Mutating a minibinder against a Bacteroidales metallophosphoesterase

The target is a metallophosphoesterase from Bacteroidales, with this sequence: MGNHEFYKYYDIATLANGYCLEIRHNVHSYYNDTIHLDDTDIIVSTLWGHIPLQEAYFTESVISDFRRILYKGEKLTFAEFNKECERCVEFIQNAVIASRAKHKIVMTHHVPSFRMQHPKFANSKANGAFTVELEGYIQSCDIEYWIYGHSHYNVDMKIGNTQCVTNQLGYVFHNEHLTFNPGKFIELD

The minibinder starts from this sequence: MPPPEHVLIIMRDLSDPDGRKRYIAIVDEPNPIELAEEVAERLRRRLGSDEVVIEEIIVLRRS

All the structures and effects we discuss are predictions from a structural model, plausible but untested by experiment.

We begin with two mutations in the binder, I to V at position 24 and R to W at position 62. The variant scores level with the parent sequence, our best design so far, which stays in place. In the second strand, valine keeps the backbone hydrogen bond to target I186 but no longer reaches L188. In the tail, tryptophan rests against target H109, as arginine does.

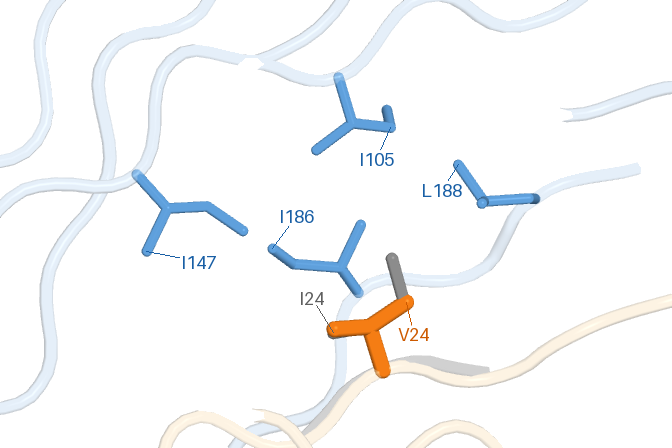
I to V at position 24 near target I186 and L188, with the old side chain gray, the new one orange and target residues blue. The close-ups each come from a single predicted structure, whose polar contacts are dashed; the description keeps to bonds found in a majority of the models.

Next come R to K at position 61 and R to H at position 62. The predicted effect is neutral, so neither is kept. Lysine retains target L15 and the backbone bond to T46, trading Y19 and the backbone bond to Y30 for contact with Y10 and Y31. Histidine still meets target H109.

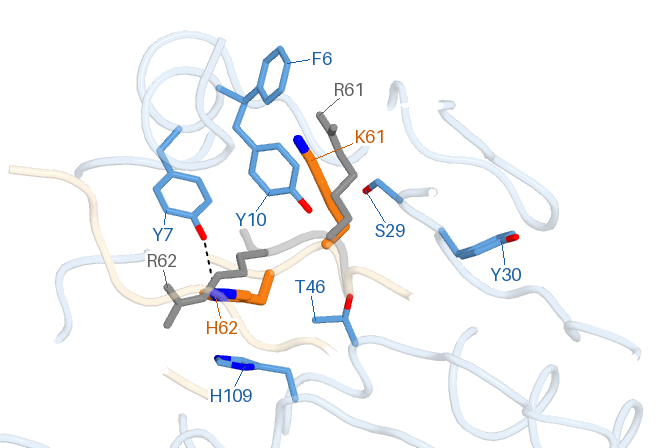
R to K at position 61 and R to H at position 62, with target Y10, Y30, T46 and H109.

Now take L to I at position 43 and R to V at position 61. This variant scores above the parent sequence and replaces it. In the helix, residue 43 touches target F185 either way. Just past the third strand, valine preserves the backbone bonds to target Y30 and T46 and adds side-chain contact with S29, Y30 and Y31. A compact, nonpolar residue plausibly suits this tyrosine-rich patch, although we cannot separate the two mutations.

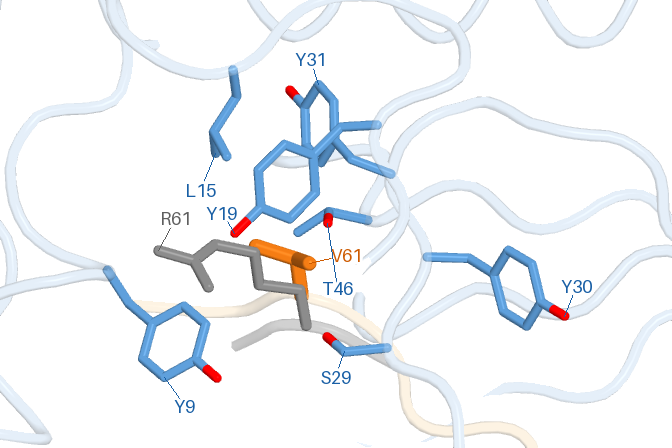
R to V at position 61, among target L15, Y19, S29, Y30 and Y31.

What about Y to K at position 23, in the second strand? The calculation disfavors it, and tyrosine stays. Lysine keeps contact with target F185 and E187 and forms a salt bridge to E187, but binder K21 loses its own bridge to that residue. We may simply be moving a charge pair while giving up an aromatic ring beside F185.

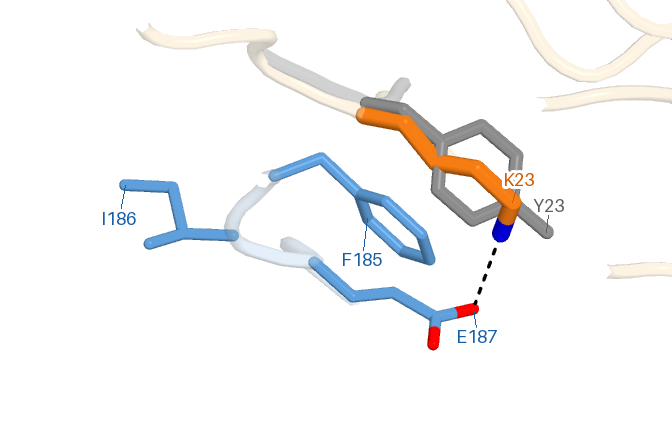
Y to K at position 23, beside target F185 and E187.

We turn to A to D at position 25 with L to I at position 47. The predicted effect is negative, and both are dropped. Alanine only grazes target K184 and F185, whereas aspartate reaches L169 and hydrogen bonds to the G170 backbone. Residue 47 remains against target F185. However, binder I26 loses target V165 and its backbone bond to N167, so the new contacts may come at the neighboring residue's expense.

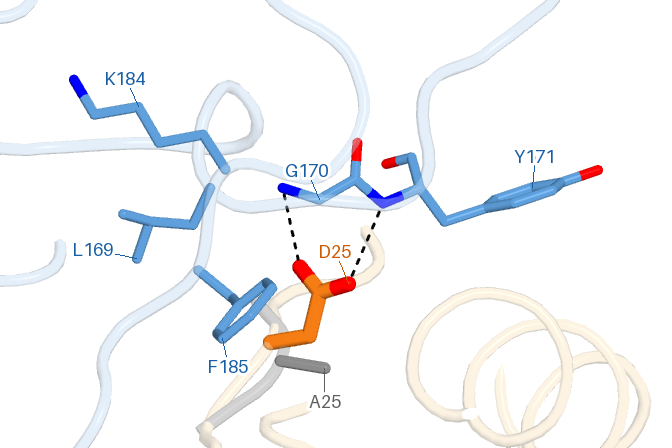
A to D at position 25, with target L169, G170, K184 and F185.

G to Y at position 19, in a loop, is computed to be unfavorable, and we keep glycine. Glycine brushes target D38, while tyrosine finds no lasting partner. Farther along, binder I26 and D28 lose backbone bonds to target K184 and N167. Perhaps the turn needs glycine's flexibility to position the following strand.

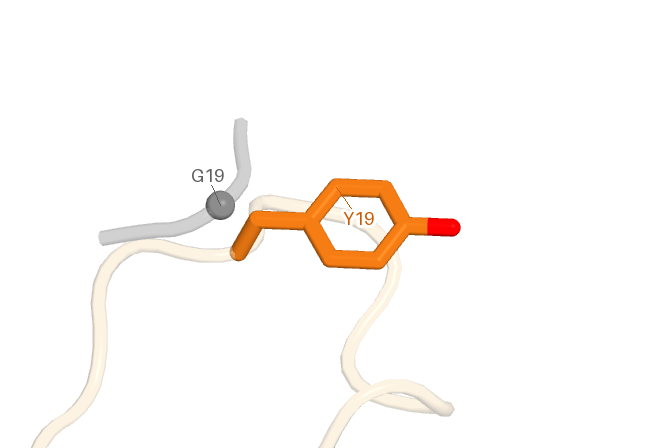
G to Y at position 19, with no target residue near enough to draw.

Consider V to A at position 7 and L to P at position 60. The calculation is indifferent, and the parent sequence stands. Residue 7, in the first strand, hardly engages target M107 in either form. Proline holds target M107 and H109 but loses V44, S45 and T108. Binder H6 gains contacts with target T108 and I147, which might compensate.

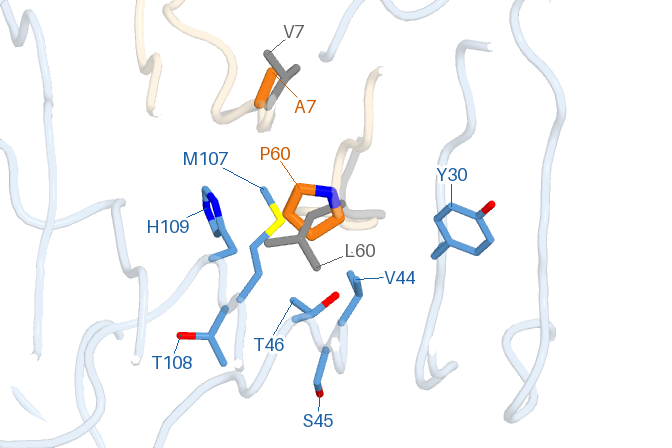
L to P at position 60 and V to A at position 7, near target V44, M107 and H109.

With R to K at position 62 alone, the predicted effect is negligible, and arginine remains. Lysine lies against target H109, like every residue tried here, suggesting that this contact is undemanding.

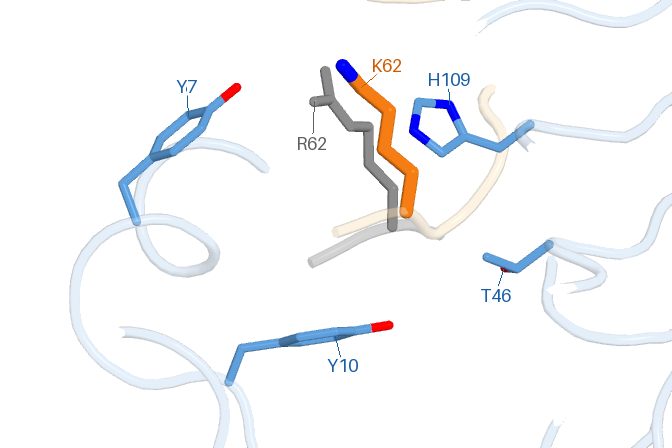
R to K at position 62, with target Y10, T46 and H109.

The next variant pairs I to F at position 58 with V to Y at position 61. It scores far below the parent sequence and is discarded. In the third strand, phenylalanine keeps isoleucine's partners, target Y30, I35 and I42. Tyrosine, though, loses valine's contacts with target L15, Y19 and Y31, along with the backbone bonds to Y30 and T46. The ring may not fit here, but crowding at position 58 could also contribute.

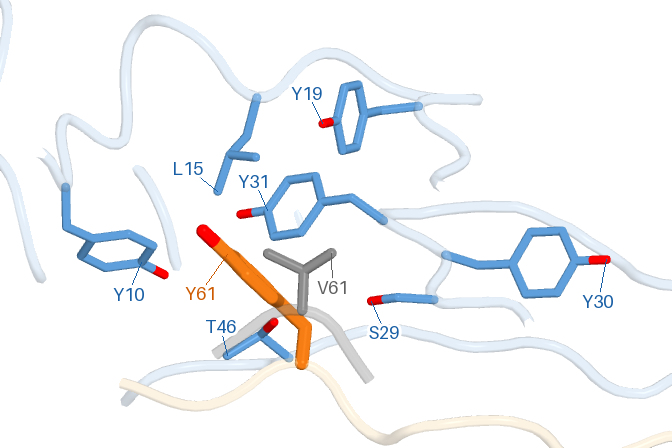
V to Y at position 61, with target L15, Y19, Y30, Y31 and T46.

Now we try H to F at position 6 and L to V at position 60. The calculation favors the pair, and both enter the parent sequence. In the first strand, histidine contacts target M107 and Y148, and phenylalanine adds I147 and G149. Valine exchanges target T108 for T46 and keeps leucine's other partners. A nonpolar ring probably suits the hydrophobic surface around M107, though the credit belongs to the pair.

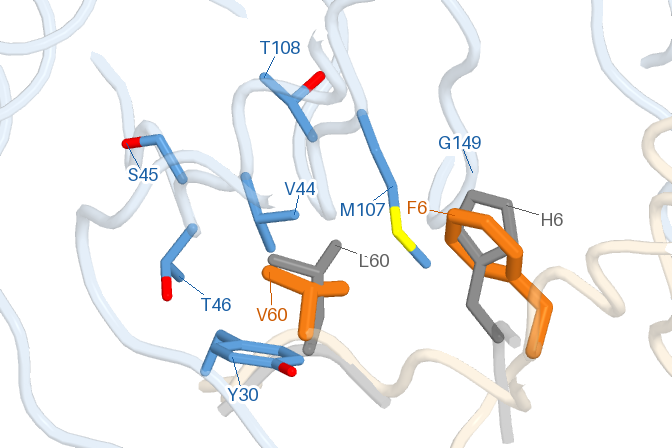
L to V at position 60 and H to F at position 6, with target V44, T46, M107 and G149.

P to V at position 2, together with I to V at position 24, scores about the same as the parent sequence, so we move on without them. Residue 2 loses its contact with target Y10. Residue 24 keeps target L188 and the backbone bond to I186, shifting its side-chain contact from I105 to I186. Again, valine seems tolerated there.

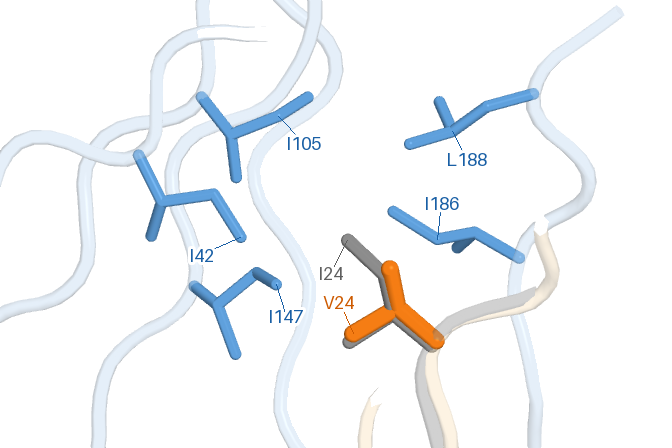
I to V at position 24, with target I105, I186 and L188.

For R to L at position 46, in the helix, the computed effect is neutral, and we retain arginine. Leucine still lies against target G183 and F185 but cannot make arginine's hydrogen bonds to N181 and the G183 backbone. Those bonds apparently add little, perhaps because water competes for them.

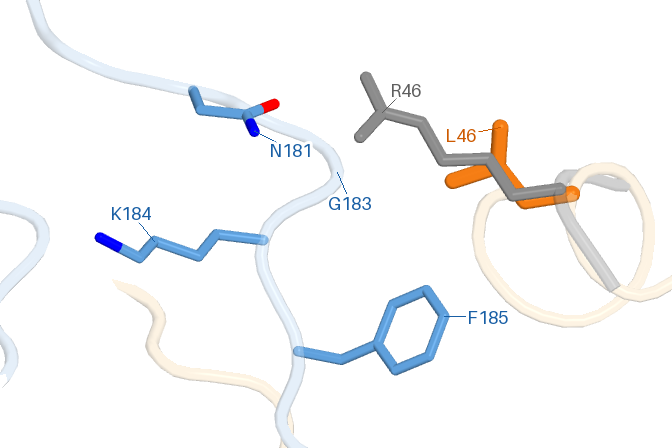
R to L at position 46, near target N181, G183 and F185.

Next is E to R at position 29, in the loop after the second strand. The predicted effect is positive, and arginine joins the parent sequence. Glutamate touches target F180, and arginine reaches L169 as well. No salt bridge appears at this position, so the benefit may come from laying a longer side chain across these hydrophobic residues.

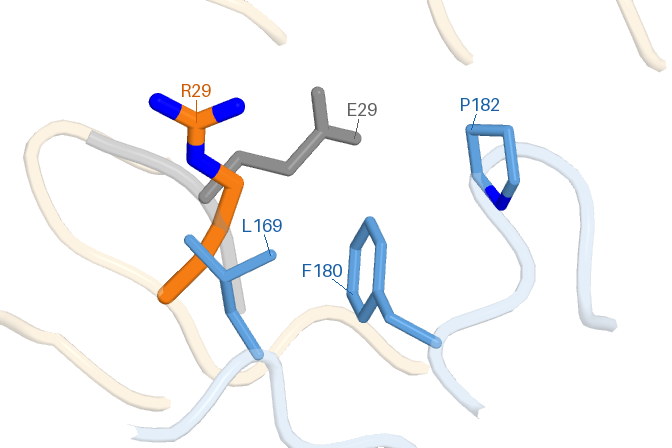
E to R at position 29, with target L169, F180 and P182.

We then combine V to S at position 7 with V to R at position 39. This is computed to be strongly unfavorable, and neither is kept. Residue 7 still only skims target M107. In the helix, arginine reaches target F185, where valine just brushes P182, while binder I26 loses its backbone bond to target K184. These contacts hardly explain so large a drop; replacing nonpolar residues with polar ones may disturb the binder's own fold.

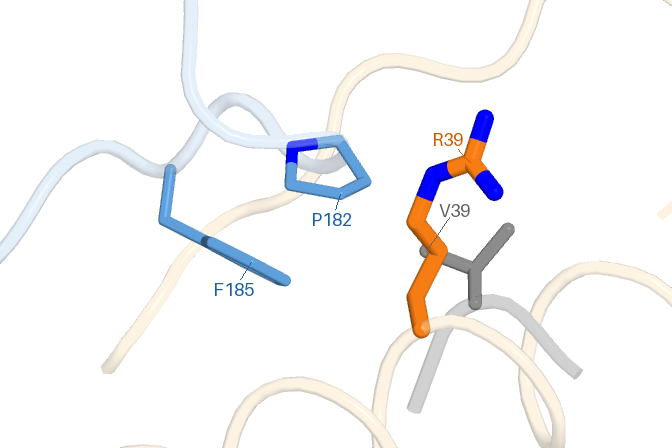
V to R at position 39, near target P182 and F185.

Take I to L at position 43 and S to R at position 63. The variant scores below the parent sequence, which is retained. Leucine touches target F185 just as isoleucine does. The terminal serine sits against target W48 and hydrogen bonds to H109, whereas arginine loses both and approaches the positively charged R68. Lost anchoring and repulsion are likely contributors, though position 43 changes too.

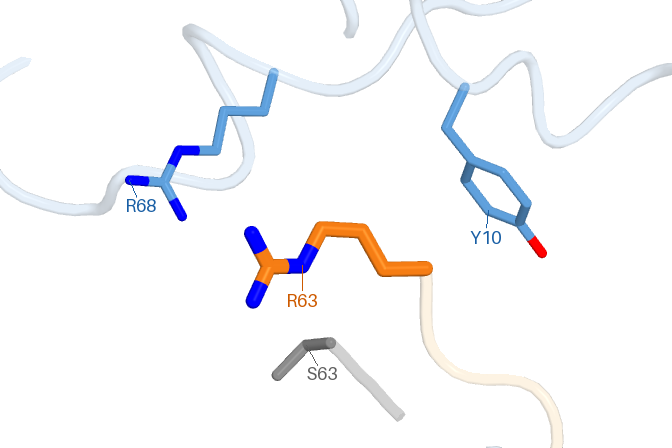
S to R at position 63 near target Y10 and R68, with the old binder laid onto the new pose.

V to G at position 7 with R to H at position 46 is heavily disfavored by the calculation, so both are set aside. Residue 7 remains marginal to target M107, and histidine adds P182 and G183 to arginine's contact with F185. Elsewhere, binder I10 loses target L37. The mutated residues' contacts do not account for the result, but glycine often destabilizes a strand.

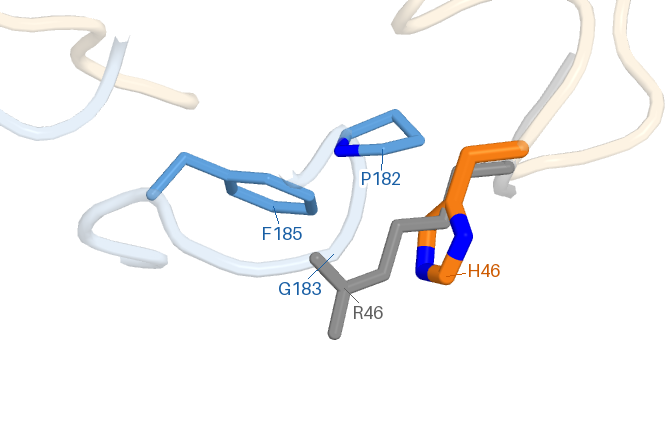
R to H at position 46, with target P182, G183 and F185.

With K to Y at position 21 and S to E at position 63, the predicted effect is negative, and the parent sequence holds. Tyrosine remains near target E187 and D189 but forfeits lysine's salt bridges to them and its hydrogen bond to the L188 backbone. Glutamate gives up target W48 and H109 and only grazes Y10. Either loss could explain the outcome.

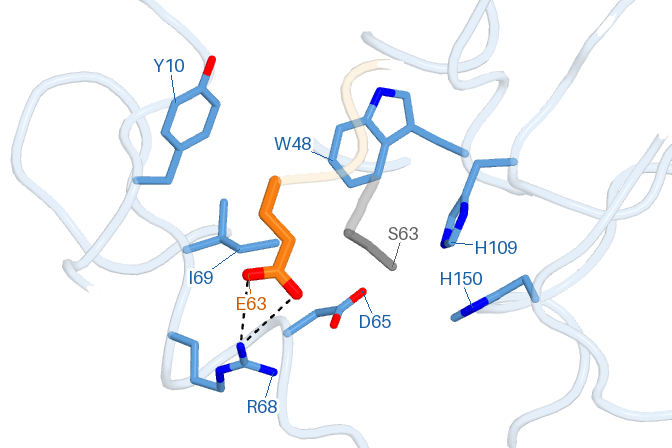
S to E at position 63, with target Y10, W48, R68 and H109.

Now consider F to V at position 6 and V to M at position 61. This variant scores far below the parent sequence and is not adopted. Residue 6 keeps only target M107, losing H109, I147, Y148 and G149. Methionine preserves valine's contacts and backbone bonds and adds target L15 and S29. That points toward the missing ring, although neither mutation is isolated.

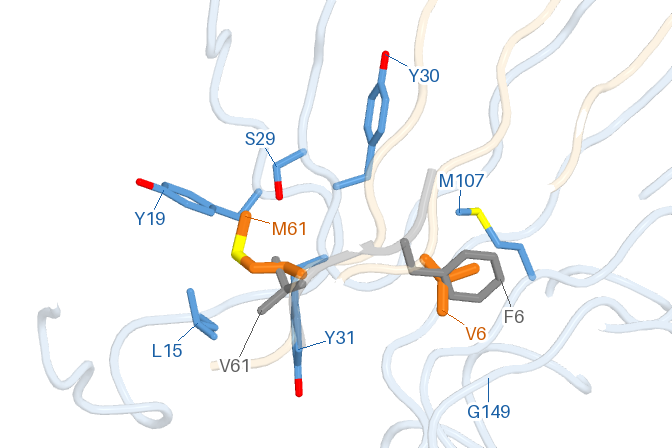
V to M at position 61 and F to V at position 6, with target Y19, Y30, M107 and G149.

The best design overall carries F6, R29, I43, V60 and V61, and scores far above the starting design: MPPPEFVLIIMRDLSDPDGRKRYIAIVDRPNPIELAEEVAERIRRRLGSDEVVIEEIIVVVRS

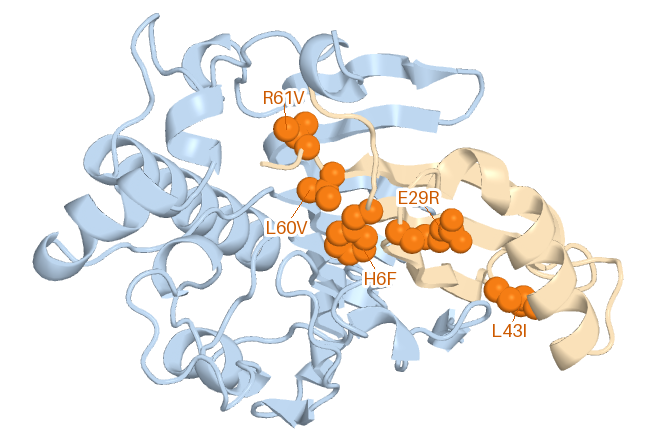
The final complex, with the target pale blue, the binder pale orange and side chains that differ from the start as orange spheres.

So what does this target want? The predictions favor strands that pair with its backbone: binder residues 22 to 28 along target K184 to L188 and N167 to L169, and binder residues 57 to 61 along target N26 to Y30. Nonpolar side chains fill the space between, with binder F6, L8, I10, I26, I58 and V60 covering target L37, I42, V44, M107 and I147. Binder Y23, I43 and L47 gather around target F185.

The calculation prefers phenylalanine at position 6 and valines at 60 and 61, though this evidence comes from paired mutations. Arginine at 29, across target L169 and F180, is the only gain shown alone. At the edges, the predictions favor lysine at 21 beside target E187 and D189, and a small serine at 63 by W48 and H109. Position 62 is permissive, 24 accepts valine and 46 accepts leucine.

The predictions argue against tyrosine at 19 and lysine at 23. With less certainty, because they come in pairs, they also discourage serine or glycine at 7, charged residues at 25, 39 or 63, shrinking residue 6, and placing aromatic rings at 58 and 61.